# Tuning a minibinder against a Clostridium perfringens CAP domain

The target is a CAP domain-containing protein from Clostridium perfringens.

Target sequence: PSQKEEQKEEVKPVEPAKPVEKPQEPKPVEKPQRTWEYQEGMTNQLWSEFNAYRQSKGLNALKWSGKYAGWTKTHCAEMAKKEDAFHGDYPEGGDVTGYNGSSMNANKILNQFKNSPQHNKNILDNELTEGACAVYKDSNGVYYFVIGFDY

Starting binder: MFILEIRLEKRGDNYRLDLILFNPNGKPLVTEPDTIPDDEKWKDDVIESVEKFIEYLESEGLMQ

All structures and effects on binding described here are a computer model's estimates, not measurements.

## The binder's third strand and the loop before it

Round 1 tests D34E. This mutation is expected to leave the complex about as strong as before. Asp34, on the binder's third strand, rests against target Gln118. The longer glutamate also reaches target His119 and hydrogen bonds to Ser116, but exposed polar contacts may gain little over contacts with water. The starting design remains the parent.

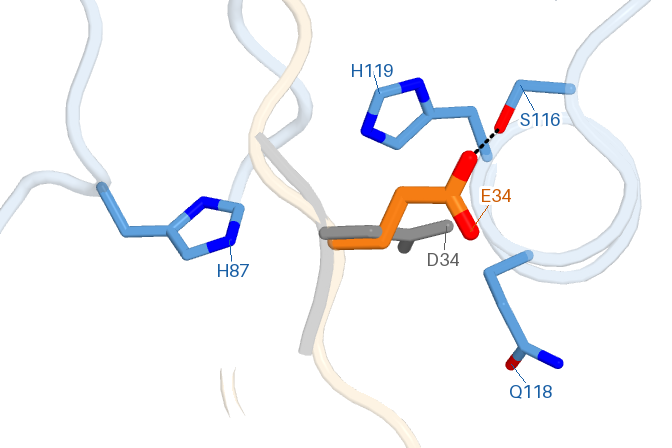
D34E near target Ser116, Gln118 and His119, with the old side chain gray, the new one orange and target residues blue. These views use one predicted model apiece and draw its polar contacts as dashes; the text follows the consensus of the predictions, so the two can differ.

Round 2 pairs L29I with D34S. Predicted binding strength is lower than for the parent, so both are dropped. Binder Leu29 lies against target Gly101 and forms a backbone hydrogen bond with it, whereas isoleucine touches Asn100 instead. Ser34 keeps the contact with target Gln118. The lost backbone pairing is a plausible cause, though the mutations are not tested separately.

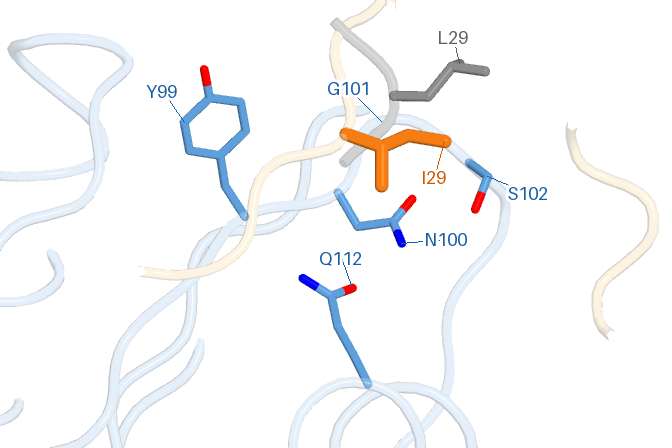
L29I beside target Tyr99, Asn100 and Gly101.

Round 3 combines P33H and T35S. If these were made, binding would probably be severely compromised, and neither is kept. Binder Pro33 nestles against target Ala85 and Thr97 while its backbone hydrogen bonds to His119, and binder Thr35 only grazes His87 and Gln118. The variant cannot be placed reliably on the target. Histidine may fit poorly where the compact proline sits, but Ser35 could contribute too.

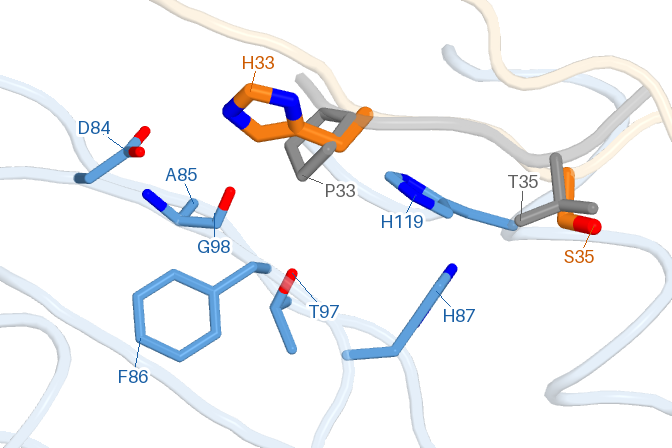
P33H and T35S with target Ala85, His87, Thr97 and His119.

Round 4 brings P28K and T35I. This form of the binder is predicted to grip more tightly and becomes the parent. Pro28, in the binder's loop, simply leans on target Tyr99. Lysine keeps that contact and adds a salt bridge to Asp84 and a hydrogen bond to the Glu83 backbone. Its own backbone, which now has the NH that proline lacks, bonds to Tyr99.

Ile35 settles against target His87. Elsewhere, binder Asp34 gains a hydrogen bond to target His119, while binder Thr31 loses its backbone bond to Gln112. A positive charge beside acidic residues and firmer nonpolar packing could both help.

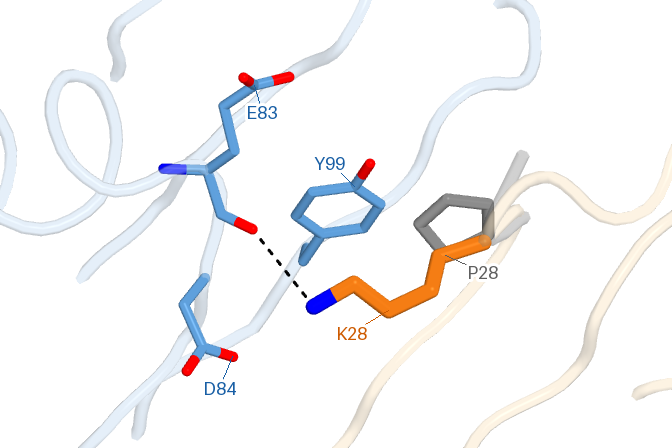
P28K near target Glu83, Asp84 and Tyr99, with the old binder laid onto the new pose.

## Strand and helix around the target's Asn115 to His119

Round 5 tries I36R with V50Y. Here, predicted binding suffers badly, and the pair is discarded. In the parent, Ile36 lies against target Gln118, while Val50 in the binder's helix has no lasting target contact. No dependable bound arrangement emerges for the variant. Arginine may spoil a nonpolar contact, or the bulky tyrosine may disturb the binder's fold.

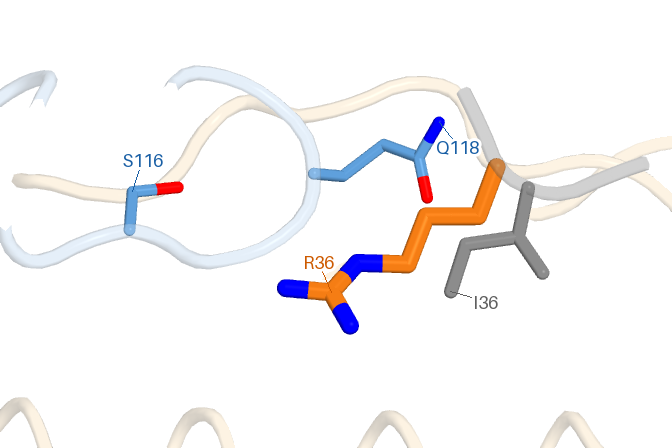
I36R beside target Ser116 and Gln118.

Round 6 makes E32D and Y56F. Assuming the binder acquires both, the complex is expected to be less stable, so the parent stays. Binder Glu32 hydrogen bonds to target Ser116 and lies against His119, but the shorter aspartate merely brushes Thr97 and His119. On the helix, Phe56 retains tyrosine's packing against target Gln112 and Asn115 and adds Asn111. Lost reach at 32 may explain the result, though the missing hydroxyl at 56 could also matter.

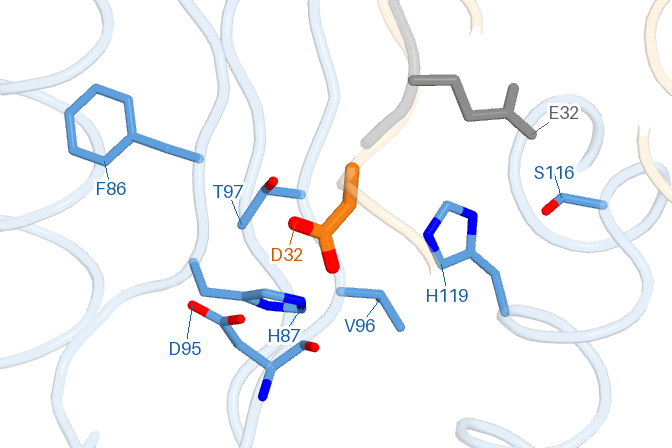
E32D among target Thr97, Ser116 and His119.

Round 7 returns to D34E, now on the parent carrying Lys28 and Ile35. It is again expected to leave the complex essentially unchanged and is not kept. Glutamate trades aspartate's hydrogen bond to target His119 for one to Ser116, while touching Gln118 and His119. Binder Lys28 also loses its bond to the target's Glu83 backbone. The gains and losses appear to cancel.

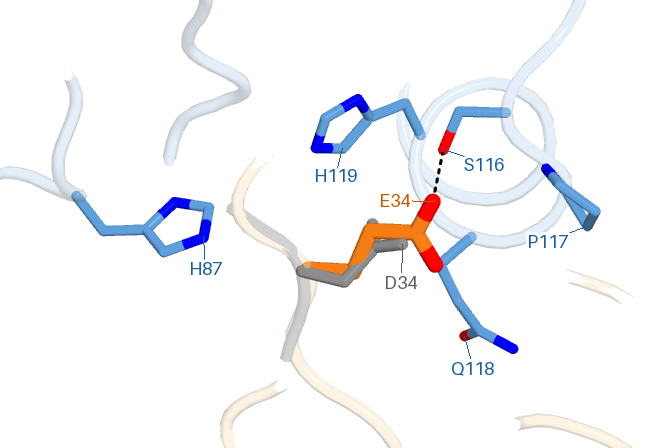
D34E with target Ser116, Gln118 and His119.

Round 8 tests K52V. Computed binding strength falls far below the parent's, and Lys52 stays. This helix residue rests on target Pro117. Valine keeps that contact and adds Asn115, and binder Glu32 now touches Gln112, although Lys28 loses its bond to the Glu83 backbone. These shifts hardly explain so large a drop. Valine branches close to the backbone and is less comfortable in helices, which may be part of the cost.

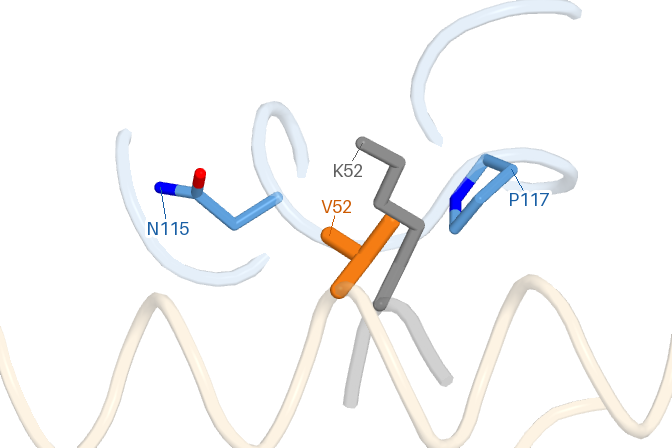
K52V facing target Asn115 and Pro117.

Round 9 joins L8I and E48R. With these mutations, binding would probably be greatly compromised, so neither goes forward. Position 8, on the binder's first strand, makes no persistent target contact as leucine or isoleucine. Position 48, on the helix, meets target Pro117 as either glutamate or arginine. The contacts explain nothing here, and the loss cannot be assigned to one mutation.

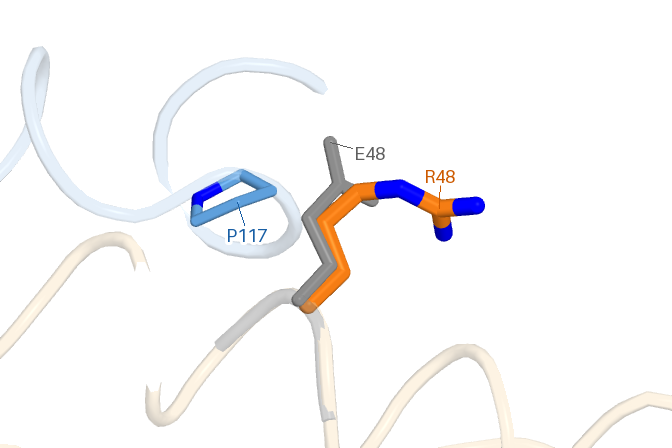
E48R next to target Pro117.

Round 10 introduces I35H and P37L. This form is predicted to hold the target less tightly and is set aside. His35 still meets target His87, while Leu37 gives up proline's faint contact with Gln118.

Farther away, binder Lys28 loses its salt bridge to target Asp84 and its hydrogen bonds to Glu83 and Tyr99. Bonds return from binder Arg16 to the Ala85 backbone and from the Thr31 backbone to Gln112, apparently without compensating. Changes at one end of the strand seem able to unsettle the other.

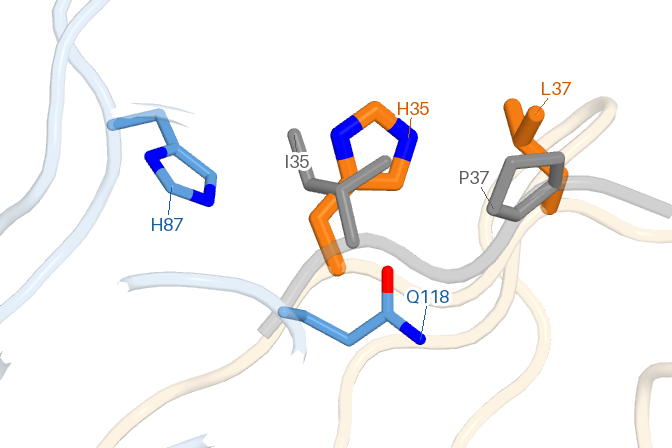
I35H and P37L near target His87 and Gln118.

## The binder's helix and supporting strands

Round 11 tests V50K. On this mutation, the prediction is that binding is essentially unaffected, and the parent stays. Neither valine nor lysine at this helix position keeps a contact with the target. The site evidently tolerates a flexible, charged side chain, though that does not establish whether it tolerates the tyrosine of round 5.

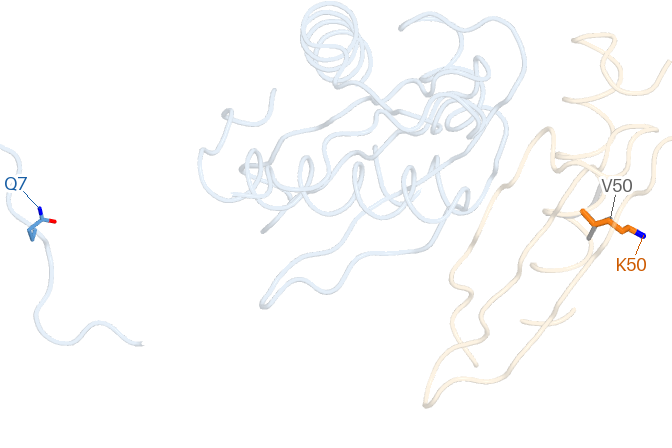
V50K shown with target Gln7.

Round 12 tries I6V. Should the binder acquire it, the complex is expected to be about as stable as before, so it is not adopted. Neither residue at this first-strand position engages the target consistently. Both are branched, nonpolar and well suited to strands, and the binder seems to absorb the small loss of bulk.

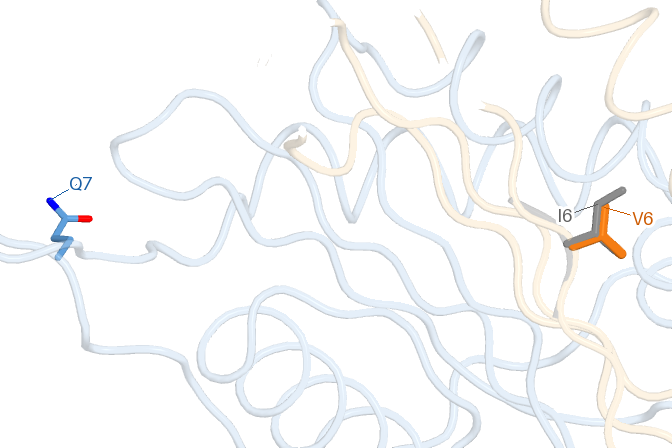
I6V shown with target Gln7.

Round 13 combines D34E with E58L. The pair is expected to strengthen the complex and gives the new parent. Glu34 again replaces the hydrogen bond to target His119 with one to Ser116, while touching Gln118 and His119. Helix position 58 has no sustained target contact before or after.

Because D34E alone makes little difference on this same parent, the gain points to Leu58, by itself or together with Glu34. Leucine might steady the binder's helix, but the contacts do not reveal a mechanism.

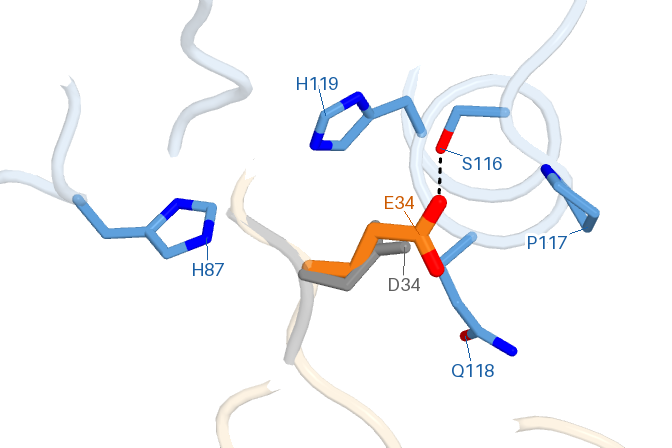
D34E beside target Ser116, Gln118 and His119.

## The face spanning target Ala85, Tyr99 and Pro117

Round 14 tests T31I. Predicted binding strength is far higher than for the parent, and the mutation is carried forward. Thr31, on the binder's third strand, contacts target Ala85 and Tyr99 and pairs with the Tyr99 backbone. Isoleucine preserves all this, extends to Asp84 and restores the backbone hydrogen bond to Gln112.

Binder Pro33 gains packing against target Phe86 and Thr97, and binder Tyr56 gains a hydrogen bond to Asn100, although Lys28 loses its salt bridge to Asp84. Isoleucine keeps threonine's strand-friendly branching but replaces the hydroxyl with more hydrocarbon. That probably suits the methyl group of Ala85 and the ring of Tyr99, seating the whole strand better.

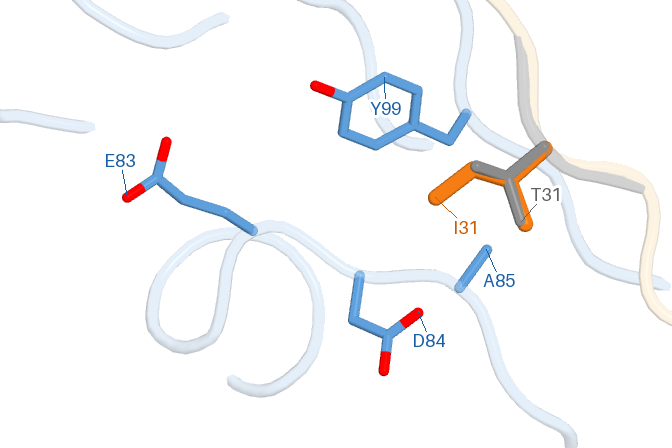
T31I among target Asp84, Ala85 and Tyr99.

Round 15 pairs E34D with I36F. If both were made, binding would probably be little changed, so the parent is retained. Asp34 loses the hydrogen bond to target Ser116 but still touches Gln118, as does Phe36 in place of isoleucine. Binder Glu32 gains contact with target His119, and Pro33 loses a backbone bond to His87. The Ser116 bond again looks dispensable, and position 36 seems to have room for an aromatic ring.

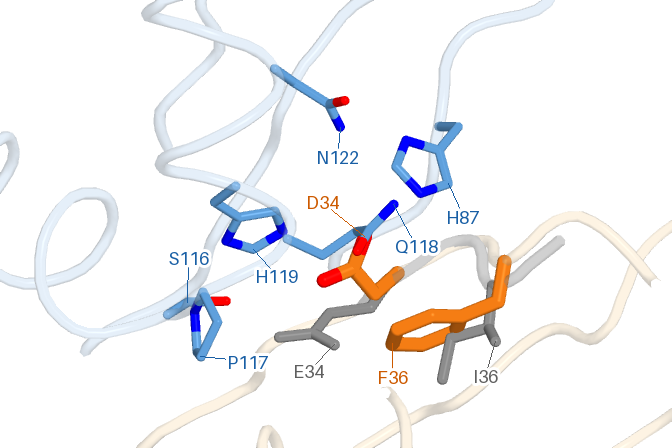
E34D and I36F near target His87, Ser116 and Gln118.

Round 16 makes E48K. This form is predicted to grip about as tightly as the parent and is not kept. Glutamate on the binder's helix rests against target Pro117, whereas lysine only skims it. Since reversing the charge costs so little, positive charge at 48 is unlikely by itself to explain round 9.

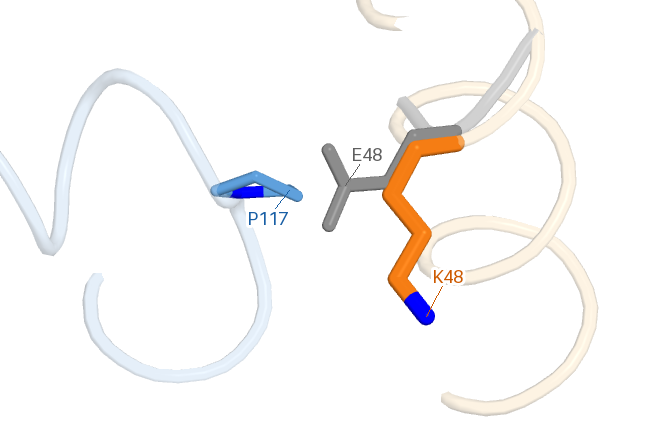
E48K next to target Pro117.

Round 17 combines K28N and P33Y. For this pair, predicted binding suffers heavily, and both are rejected. In the parent, Lys28 hydrogen bonds to target Glu83 and Tyr99. Pro33 fits against target Ala85, Phe86 and Thr97, with backbone bonds to His87 and His119. The variant has no trustworthy placement on the target. As in round 3, a larger ring at 33 may not fit, but shortening Lys28 could share the blame.

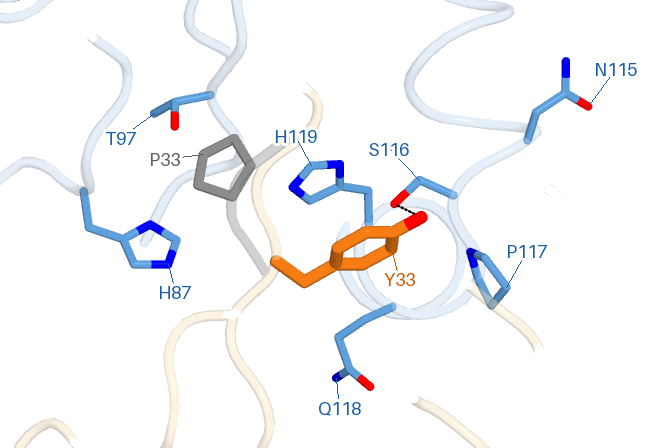
P33Y with target His87, Thr97 and His119.

## The complete interface

The best design comes from round 14 and carries P28K, T31I, D34E, T35I and E58L. It is predicted to bind far better than the starting design, with a confidently modelled interface.

Final binder: MFILEIRLEKRGDNYRLDLILFNPNGKKLVIEPEIIPDDEKWKDDVIESVEKFIEYLLSEGLMQ

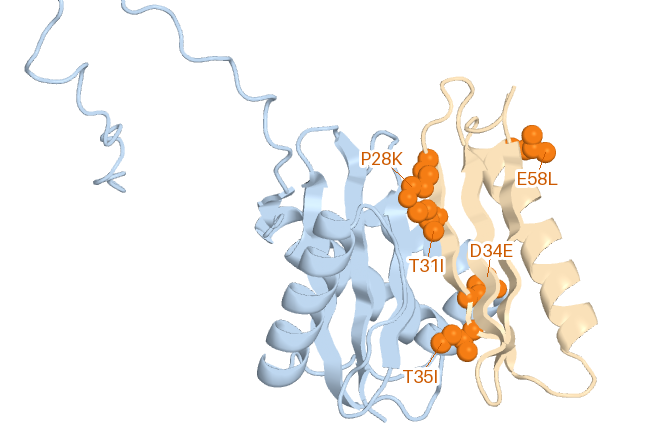
The whole final complex, with the target pale blue, the binder pale orange and side chains that differ from the start as orange spheres.

The predictions favor a binder strand paired with the target's backbone at Tyr99 and Gly101, using Leu29 and a branched, nonpolar residue at 31. Isoleucine there, against target Ala85 and Tyr99, gives the clearest gain from a single mutation. They also favor lysine at 28 near target Glu83 and Tyr99, compact proline at 33 against Ala85, Phe86 and Thr97, and isoleucine at 35 against His87, though these positions are only changed in pairs. Position 34 accepts either acidic residue, and 36 appears to accept isoleucine or phenylalanine against target Gln118.

On the binder's helix, the predictions favor keeping Lys52 over target Pro117 and Tyr56 near Asn100, Gln112 and Asn115. Position 48 takes glutamate or lysine, and Leu58 seems to help indirectly. Valine at 52 is the clearest thing to avoid. On the less certain evidence of paired mutations, so are larger rings at 33, arginine at 36, isoleucine at 29 and a shortened side chain at 32.